# Editing a minibinder against a DUF3887 protein

The target is a DUF3887 domain-containing protein from Mycobacteriaceae.

Target sequence: MLPDQVALATLDEIVRGDYPAAAADFNPTMQSLLPTQALQQSWDLYQQVFGAYQSHGVPENIQRGDVTVVNVPLQMTRRPGQFRLSVQPDGTVASLTFLKEGVPVP

Starting binder: DEEEEKIMKIKAEFKEIVEELKDADEEKEEELREKLLNLKFEFSEAFEKILEENPEKREEELKAFKAYLEMFLKMFEQ

This is the structural model for those sequences.
């Protein structure tokens, strides 16, 4: 599966509240660092500040060595944000972050 | 007990910061981000003391709160 397809599928699962499905492609380190309960609570907290999720924009892929960083613009009711996912060559997720608009890729 | 009270105060301050962030402009966001960073340091100190004294009693709750605080700081990372 292409990195942007992984990111969009993961976002859709989070938005639907299917956090186990969203975590299915996490690598082992990510599964340890971000249990599904913490993922759910992080999304809930993000929406408290950014407002309710409305839609997403077009993903942007940025290559960083072997890892593809995918940025997905988020339209929220209070302020815009972005969903950022890092995908390894084997198709697993190495990082996942909810961010304000404008945070650069390191 | 003293460290438990500190955790409760930190959680209350965190909730206030979240409320303020809802309508914050960029200048206010930077101010609140600095407050969150200070809360993270205070929480880490209190958390370590609680784990040393009675690790099983509140460990999962405190780990969850630590994860929230760290994730929240990242939302506004420059």
């Amino acid at each position: 599966m292409l990195p942007d397809q992984v990111a969009l599928a993961t976002l859709d699962e989070i938005v639907r509240g299917d956090y186990p499905a969203a975590a299915a492609d996490f690598n082992p380190t990510m599964q340890s660092l971000l249990p599904t309960q913490a993922l759910q609570q992080s999304w809930d907290l993000y929406q408290q500040v950014f407002g309710a999720y409305q839609s997403h924009g077009v993903p942007e892929n940025i290559q960083r060595g072997d890892v593809t960083v995918v940025n997905v613009p988020l339209q929220m009711t209070r302020r815009p944000g972005q969903f950022r996912l890092s995908v390894q060559p084997d198709g697993t997720v190495a990082s996942l972050t909810f961010l304000k608009e404008g945070v650069p890729v390191p | 007990d003293e460290e438990e009270e500190k955790i409760m105060k930190i959680k209350a301050e965190f909730k206030e910061i979240v409320e303020e962030l809802k309508d914050a402009d960029e200048e206010k966001e930077e101010e609140l981000r600095e407050k969150l960073l200070n809360l993270k340091f205070e929480f880490s100190e209190a958390f370590e003391k609680i784990l040393e004294e009675n690790p099983e009693k509140r460990e999962e709750e405190l780990k969850a709160f630590k994860a929230y605080l760290e994730m929240f700081l990242k939302m506004f990372e420059q």

All structures and binding effects described here are inferred by computation, not observed in experiments.

## 1. Mutant M75E

In the starting design, our current lead, M75 of helix 3 rests against the target's Y46 and forms a backbone-to-backbone hydrogen bond with its K100. What does glutamate do here?

Prediction: The mutant is far less likely to bind, and the model cannot place it reliably on the target. Glutamate keeps the backbone atoms needed for the hydrogen bond, so the probable cost is burying a charge beside an aromatic ring.

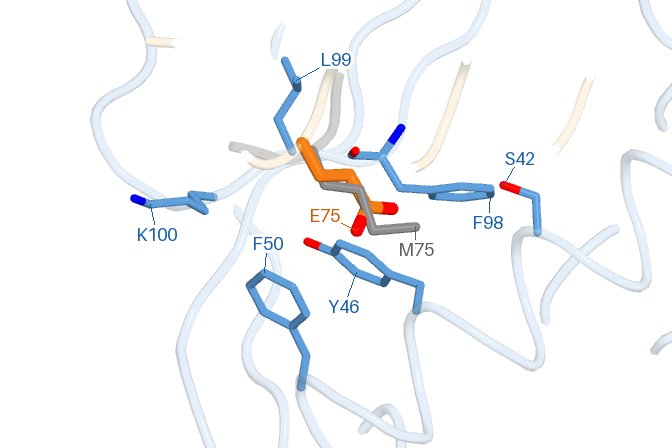
M75E near target Y46, F98 and K100, with the old side chain gray, the new one orange and target residues blue. The close-ups each come from a single predicted structure, whose polar contacts are dashed; only those that persist from model to model count as bonds in the text.

## 2. Mutant K22V

K22, in binder helix 1, lies against target Q48 and R78, with a backbone hydrogen bond to R79. How does valine compare?

Prediction: By the model, this mutant is more likely to bind, and it becomes the current lead. V22 keeps only the R78 contact. Binder V18, Y68 and M71 gain contacts with target Q48, S42 and F98, respectively, while L21 loses its backbone bond to R79 and F76 leaves K100. Removing a positive charge beside two target arginines may outweigh the losses.

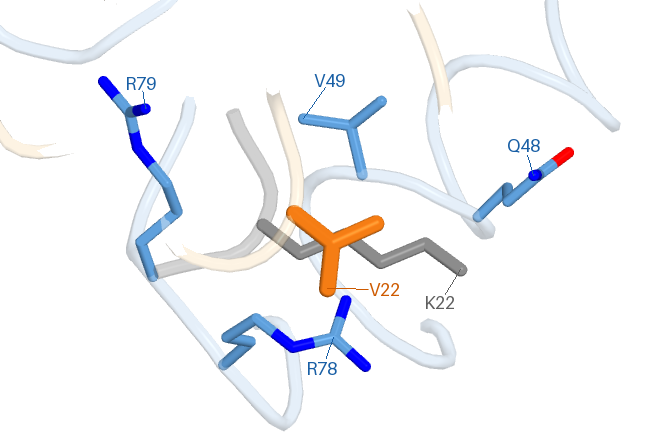
K22V with target Q48, V49, R78 and R79.

## 3. Mutant E4M

E4, early in binder helix 1, has no lasting contact with the target. What follows from making it methionine?

Prediction: The modelled chance of binding is about the same, and the edit is not kept. M4 also stays clear of the target, which probably explains the indifference. Binder V18 loses its contact with target Q48, at no apparent cost.

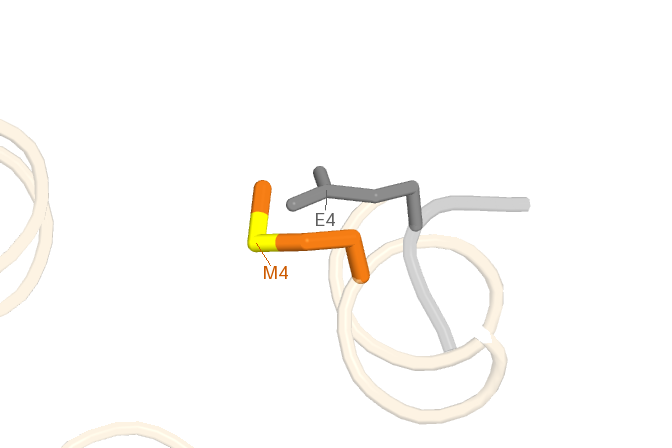
E4M, with no target residue near enough to draw.

## 4. Mutant M75Q

In the current lead, M75 nestles against target S42, Y46 and F98 and hydrogen-bonds to the K100 backbone. How does glutamine fare?

Prediction: Binding is far less likely, by the model, which finds no dependable arrangement for the pair. Glutamine is neutral and close to methionine in length, so charge alone cannot explain the glutamate result. This aromatic pocket seems to need a nonpolar occupant.

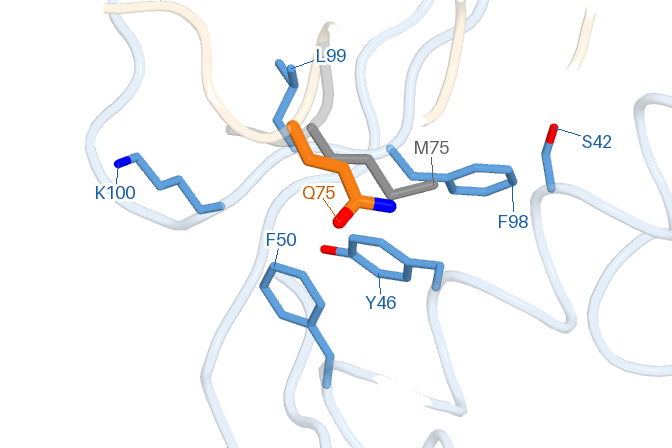
M75Q with target S42, Y46, F98 and K100.

## 5. Mutant E77Q

E77, in the binder's tail after helix 3, only grazes target K100 and V103. What happens when its acid becomes an amide?

Prediction: The model finds the mutant about as likely to bind as the current lead, which stays. Q77 settles against V103, but a contact at the rim of the site appears to add little.

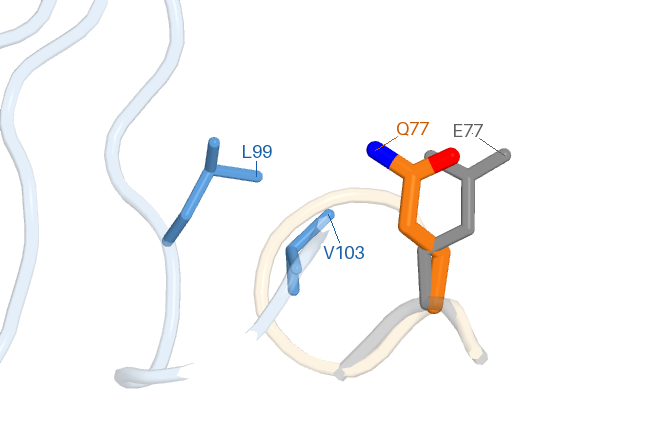
E77Q with target L99 and V103.

## 6. Mutant A64V

A64, in binder helix 3, makes faint contact with P35 in a target loop and A38 in the following helix. What is the effect of valine?

Prediction: This mutant is more likely to bind, according to the model, and takes over as the current lead. V64 sits snugly against P35, Q37 and A38. Its two additional carbons probably fill a shallow, largely nonpolar gap that alanine leaves open.

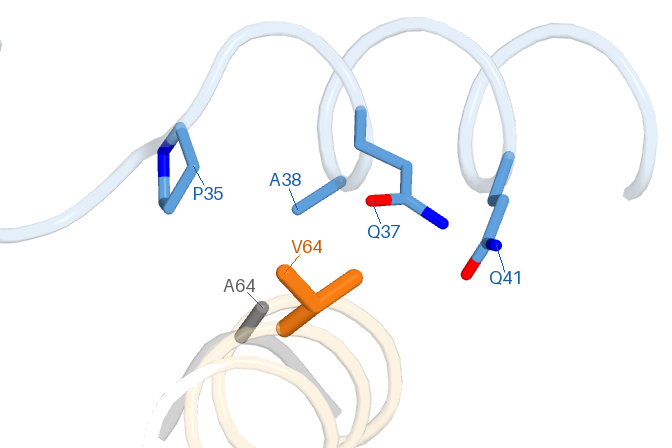
A64V with target P35, Q37, A38 and Q41.

## 7. Mutant V18I

V18, in binder helix 1, leans on L45 of a target helix. What does isoleucine, one carbon larger, change?

Prediction: The computed likelihood of binding hardly moves, so valine stays. I18 keeps L45 and also reaches target Q48, but the extra contact brings no evident benefit.

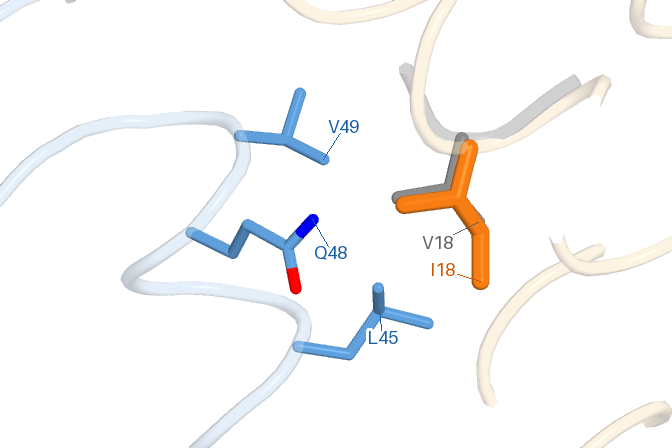
V18I with target L45, Q48 and V49.

## 8. Mutant E77Q

The current lead now carries A64V, and its E77 still brushes target K100 and V103. How does glutamine behave in this background?

Prediction: Binding is again about equally likely in the model, and the edit is set aside. Q77 meets V103 as before, while binder M71 loses contact with target L96. The charge at position 77 seems to matter little.

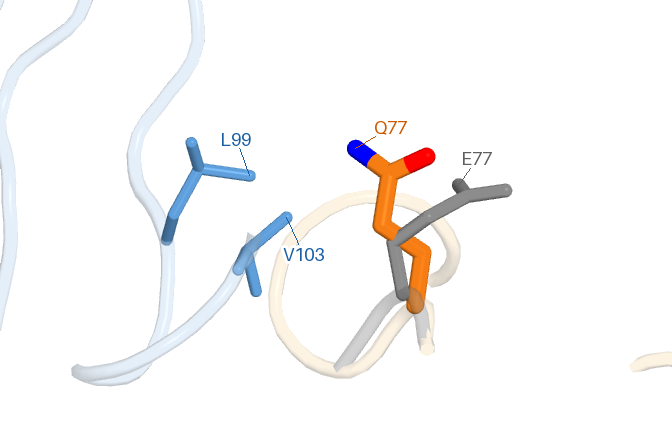
E77Q with target L99 and V103.

## 9. Mutant V18W

Binder V18 still rests on target L45. What happens with tryptophan in its place?

Prediction: The model makes this mutant less likely to bind, leaving the current lead unchanged. W18 touches L45 and Q48, just as isoleucine does, so the contacts alone do not explain the difference. The large, rigid ring may crowd the space between the binder and the target helix.

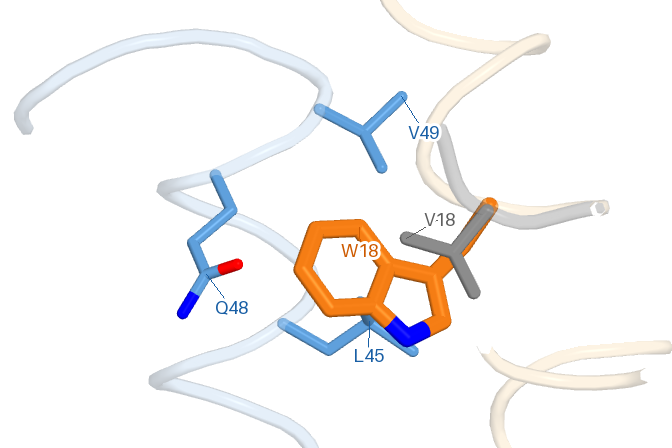
V18W with target L45, Q48 and V49.

## 10. Mutant K74Y

K74, in binder helix 3, lies against T97 on a target strand. How does tyrosine compare?

Prediction: Binding becomes less likely, by the model, and lysine is retained. Y74 merely skims T97, F98 and L99, and binder M71 loses target L96. A stiff ring may follow the strand less closely than lysine's flexible chain.

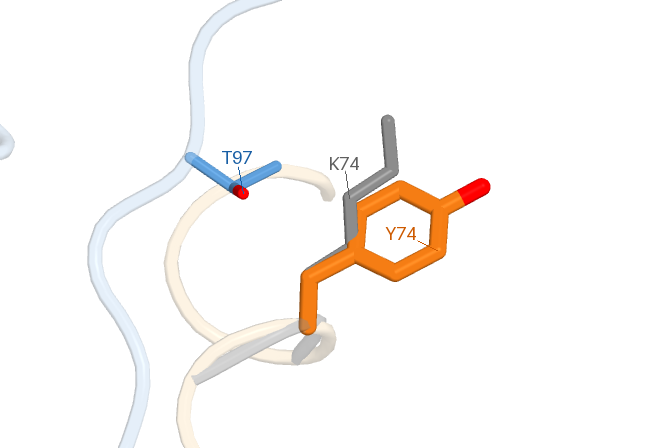
K74Y with target T97.

## 11. Mutant V18A

Alanine now replaces binder V18, which contacts target L45. What is the result?

Prediction: The mutant is more likely to bind, by the model, and is the new current lead. A18 has only light contact with L45, Q48 and V49, and binder F72 loses target V49, so added contact does not explain the gain. With isoleucine neutral and tryptophan unfavorable, a plausible reading is that a small side chain lets the helices settle together more comfortably. Alanine also suits a helix better than valine does.

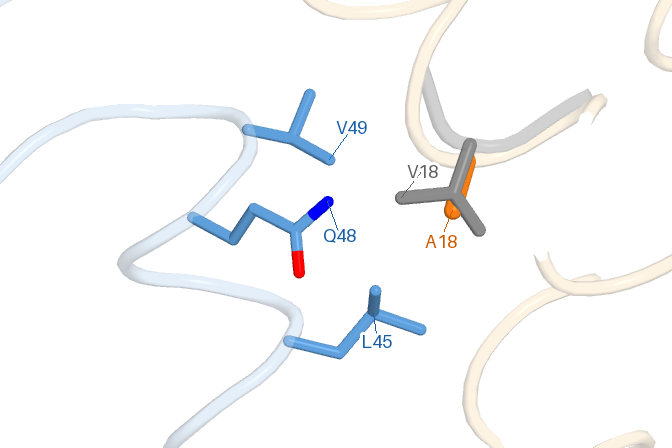
V18A with target L45, Q48 and V49.

## 12. Mutant V64T

Binder V64 fits against target P35, Q37 and A38. Threonine has a similar shape, with a hydroxyl replacing one methyl. How does it fare?

Prediction: The model rates the mutant less likely to bind, so valine remains. T64 holds Q37 and A38 but loses P35. The proline ring probably favors a nonpolar methyl over a hydroxyl.

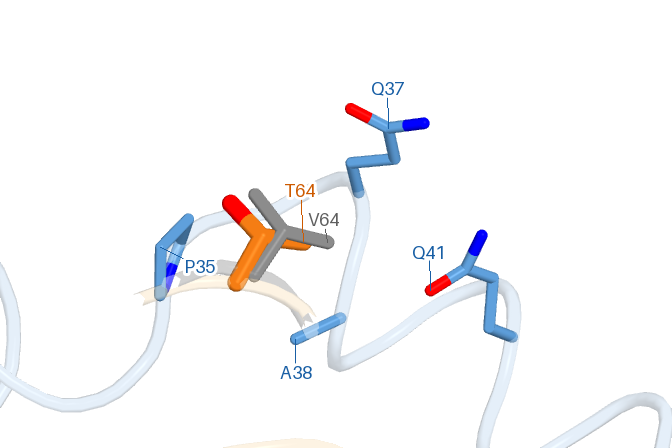
V64T with target P35, Q37, A38 and Q41.

## 13. Mutant S44L

The binder's S44, in helix 2, makes no consistent contact with the target. What does leucine do there?

Prediction: The modelled likelihood of binding is essentially unchanged, and the current lead stands. L44 does not engage the target either, so its nonpolar surface presumably has nothing to offer the interface.

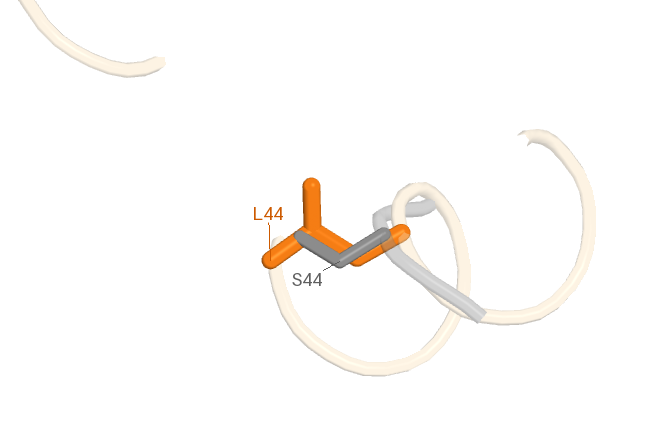
S44L, with no target residue near enough to draw.

## 14. Mutant E29Q

E29, in binder helix 2, forms salt bridges with target R79 and K100. What follows from replacing it with glutamine?

Prediction: This mutant is less likely to bind in the model, and glutamate stays. Q29 loses the salt bridges and only brushes K100. Binder V22 gains a backbone hydrogen bond to R79 and F76 reaches target V49, but these do not compensate. Since the shape changes so little, the negative charge is probably what counts.

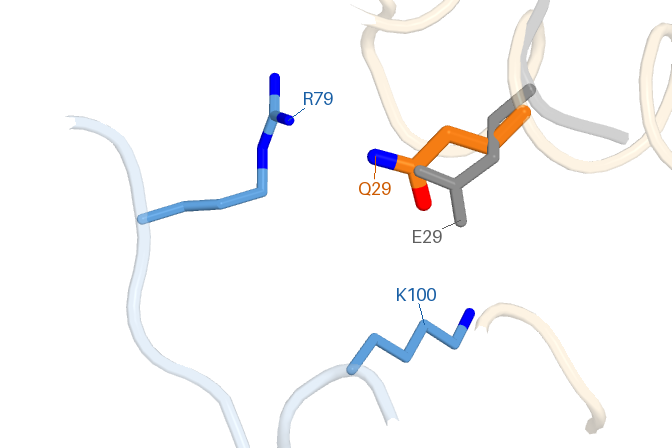
E29Q with target R79 and K100.

## 15. Mutant V64H

Binder V64, in contact with target P35, Q37 and A38, becomes histidine. How does the model respond?

Prediction: Binding is far less likely, by the model, and the edit is dropped. H64 retains only P35, and further along the helix M75 loses target S42. The larger, polar ring may push helix 3 out of position. Across the residues tried, this spot appears to want valine's combination of modest size and nonpolar surface.

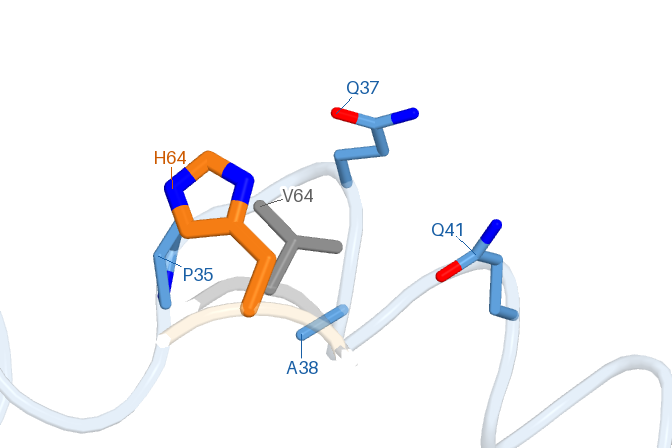
V64H with target P35, Q37, A38 and Q41.

## 16. Mutant M75E

The current lead carries K22V + A64V + V18A. Its M75 contacts target S42, Y46 and F98, with the backbone bond to K100. What does glutamate do in this setting?

Prediction: The mutant is far less likely to bind, and the model again yields no trustworthy complex. The gains elsewhere do not appear to offset a charge in this pocket, so methionine stays.

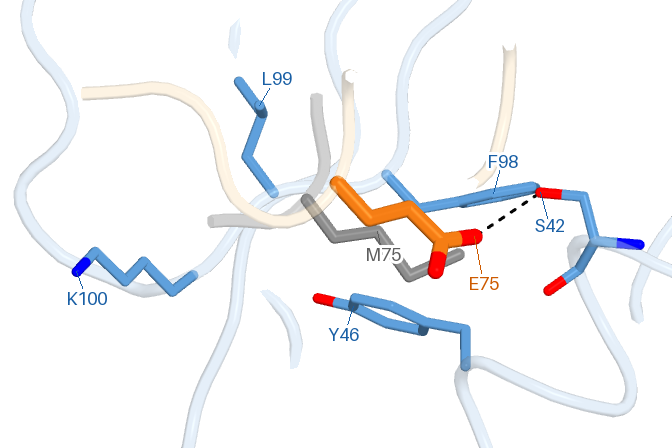
M75E with target S42, Y46, F98 and K100.

## 17. Mutant Y68V

Y68, in binder helix 3, lies across Q41, S42 and L45 on a target helix. What is the effect of valine?

Prediction: By the model, the mutant is more likely to bind, and it becomes the current lead. V68 contacts A38 and Q41. Binder F72 and F76 both gain contact with target V49, while K74 leaves T97. Removing the bulky ring may let helix 3 reseat, bringing its phenylalanines closer to the target.

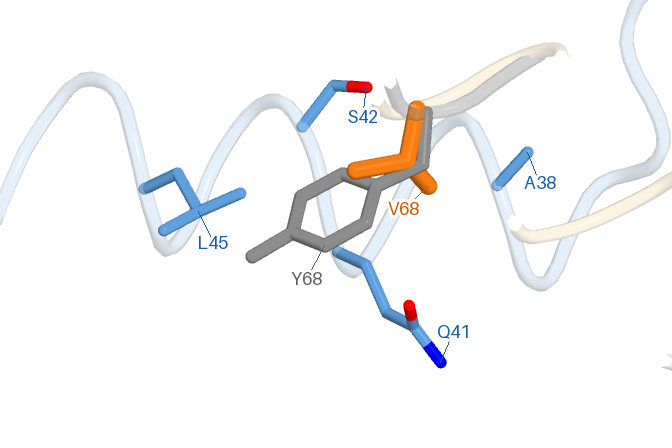
Y68V with target A38, Q41, S42 and L45.

## What this target wants from a binder

The best design carries V18A + K22V + A64V + Y68V. By the model, it is far more likely to bind than the starting design, and its interface is predicted with confidence.

Final binder: DEEEEKIMKIKAEFKEIAEELVDADEEKEEELREKLLNLKFEFSEAFEKILEENPEKREEELKVFKAVLEMFLKMFEQ

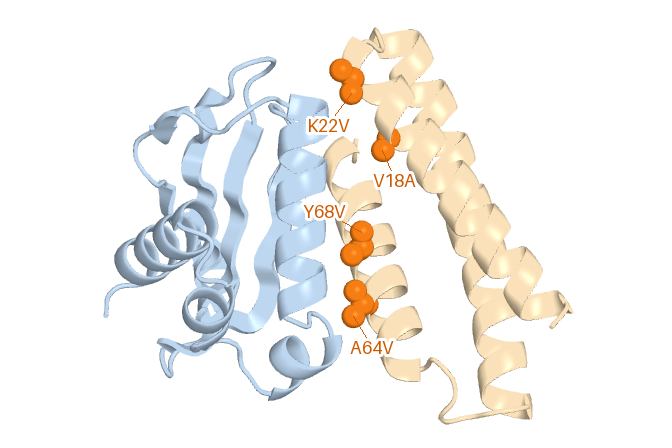
The final complex, with the target pale blue, the binder pale orange and the side chains that differ from the start as orange spheres.

The predictions favor a nonpolar face on binder helix 3. M75 is its most sensitive tested position, filling the pocket at target S42, Y46 and F98 while bonding to the K100 backbone. Valine suits position 64, against P35, Q37 and A38, and position 68, against A38 and Q41.

Other nonpolar binder residues complete the modelled interface, though none is tested by an edit. M71 meets target L34, S42, L96 and F98, while F14, L21, F72 and F76 together cover L45, V49 and F50.

Near the target's positively charged R78, R79 and K100, the predictions favor glutamate at binder position 29 and valine over lysine at 22. At 18, they favor alanine over the larger residues tried.

They disfavor polar or charged replacements at 75, threonine or histidine at 64, loss of the charge at 29, and bulky rings at 18, 68 and 74. The edits at 4, 44 and 77, away from the site or at its rim, make little predicted difference. On this target, the model appears to reward side chains that fit, even when they touch less of the surface.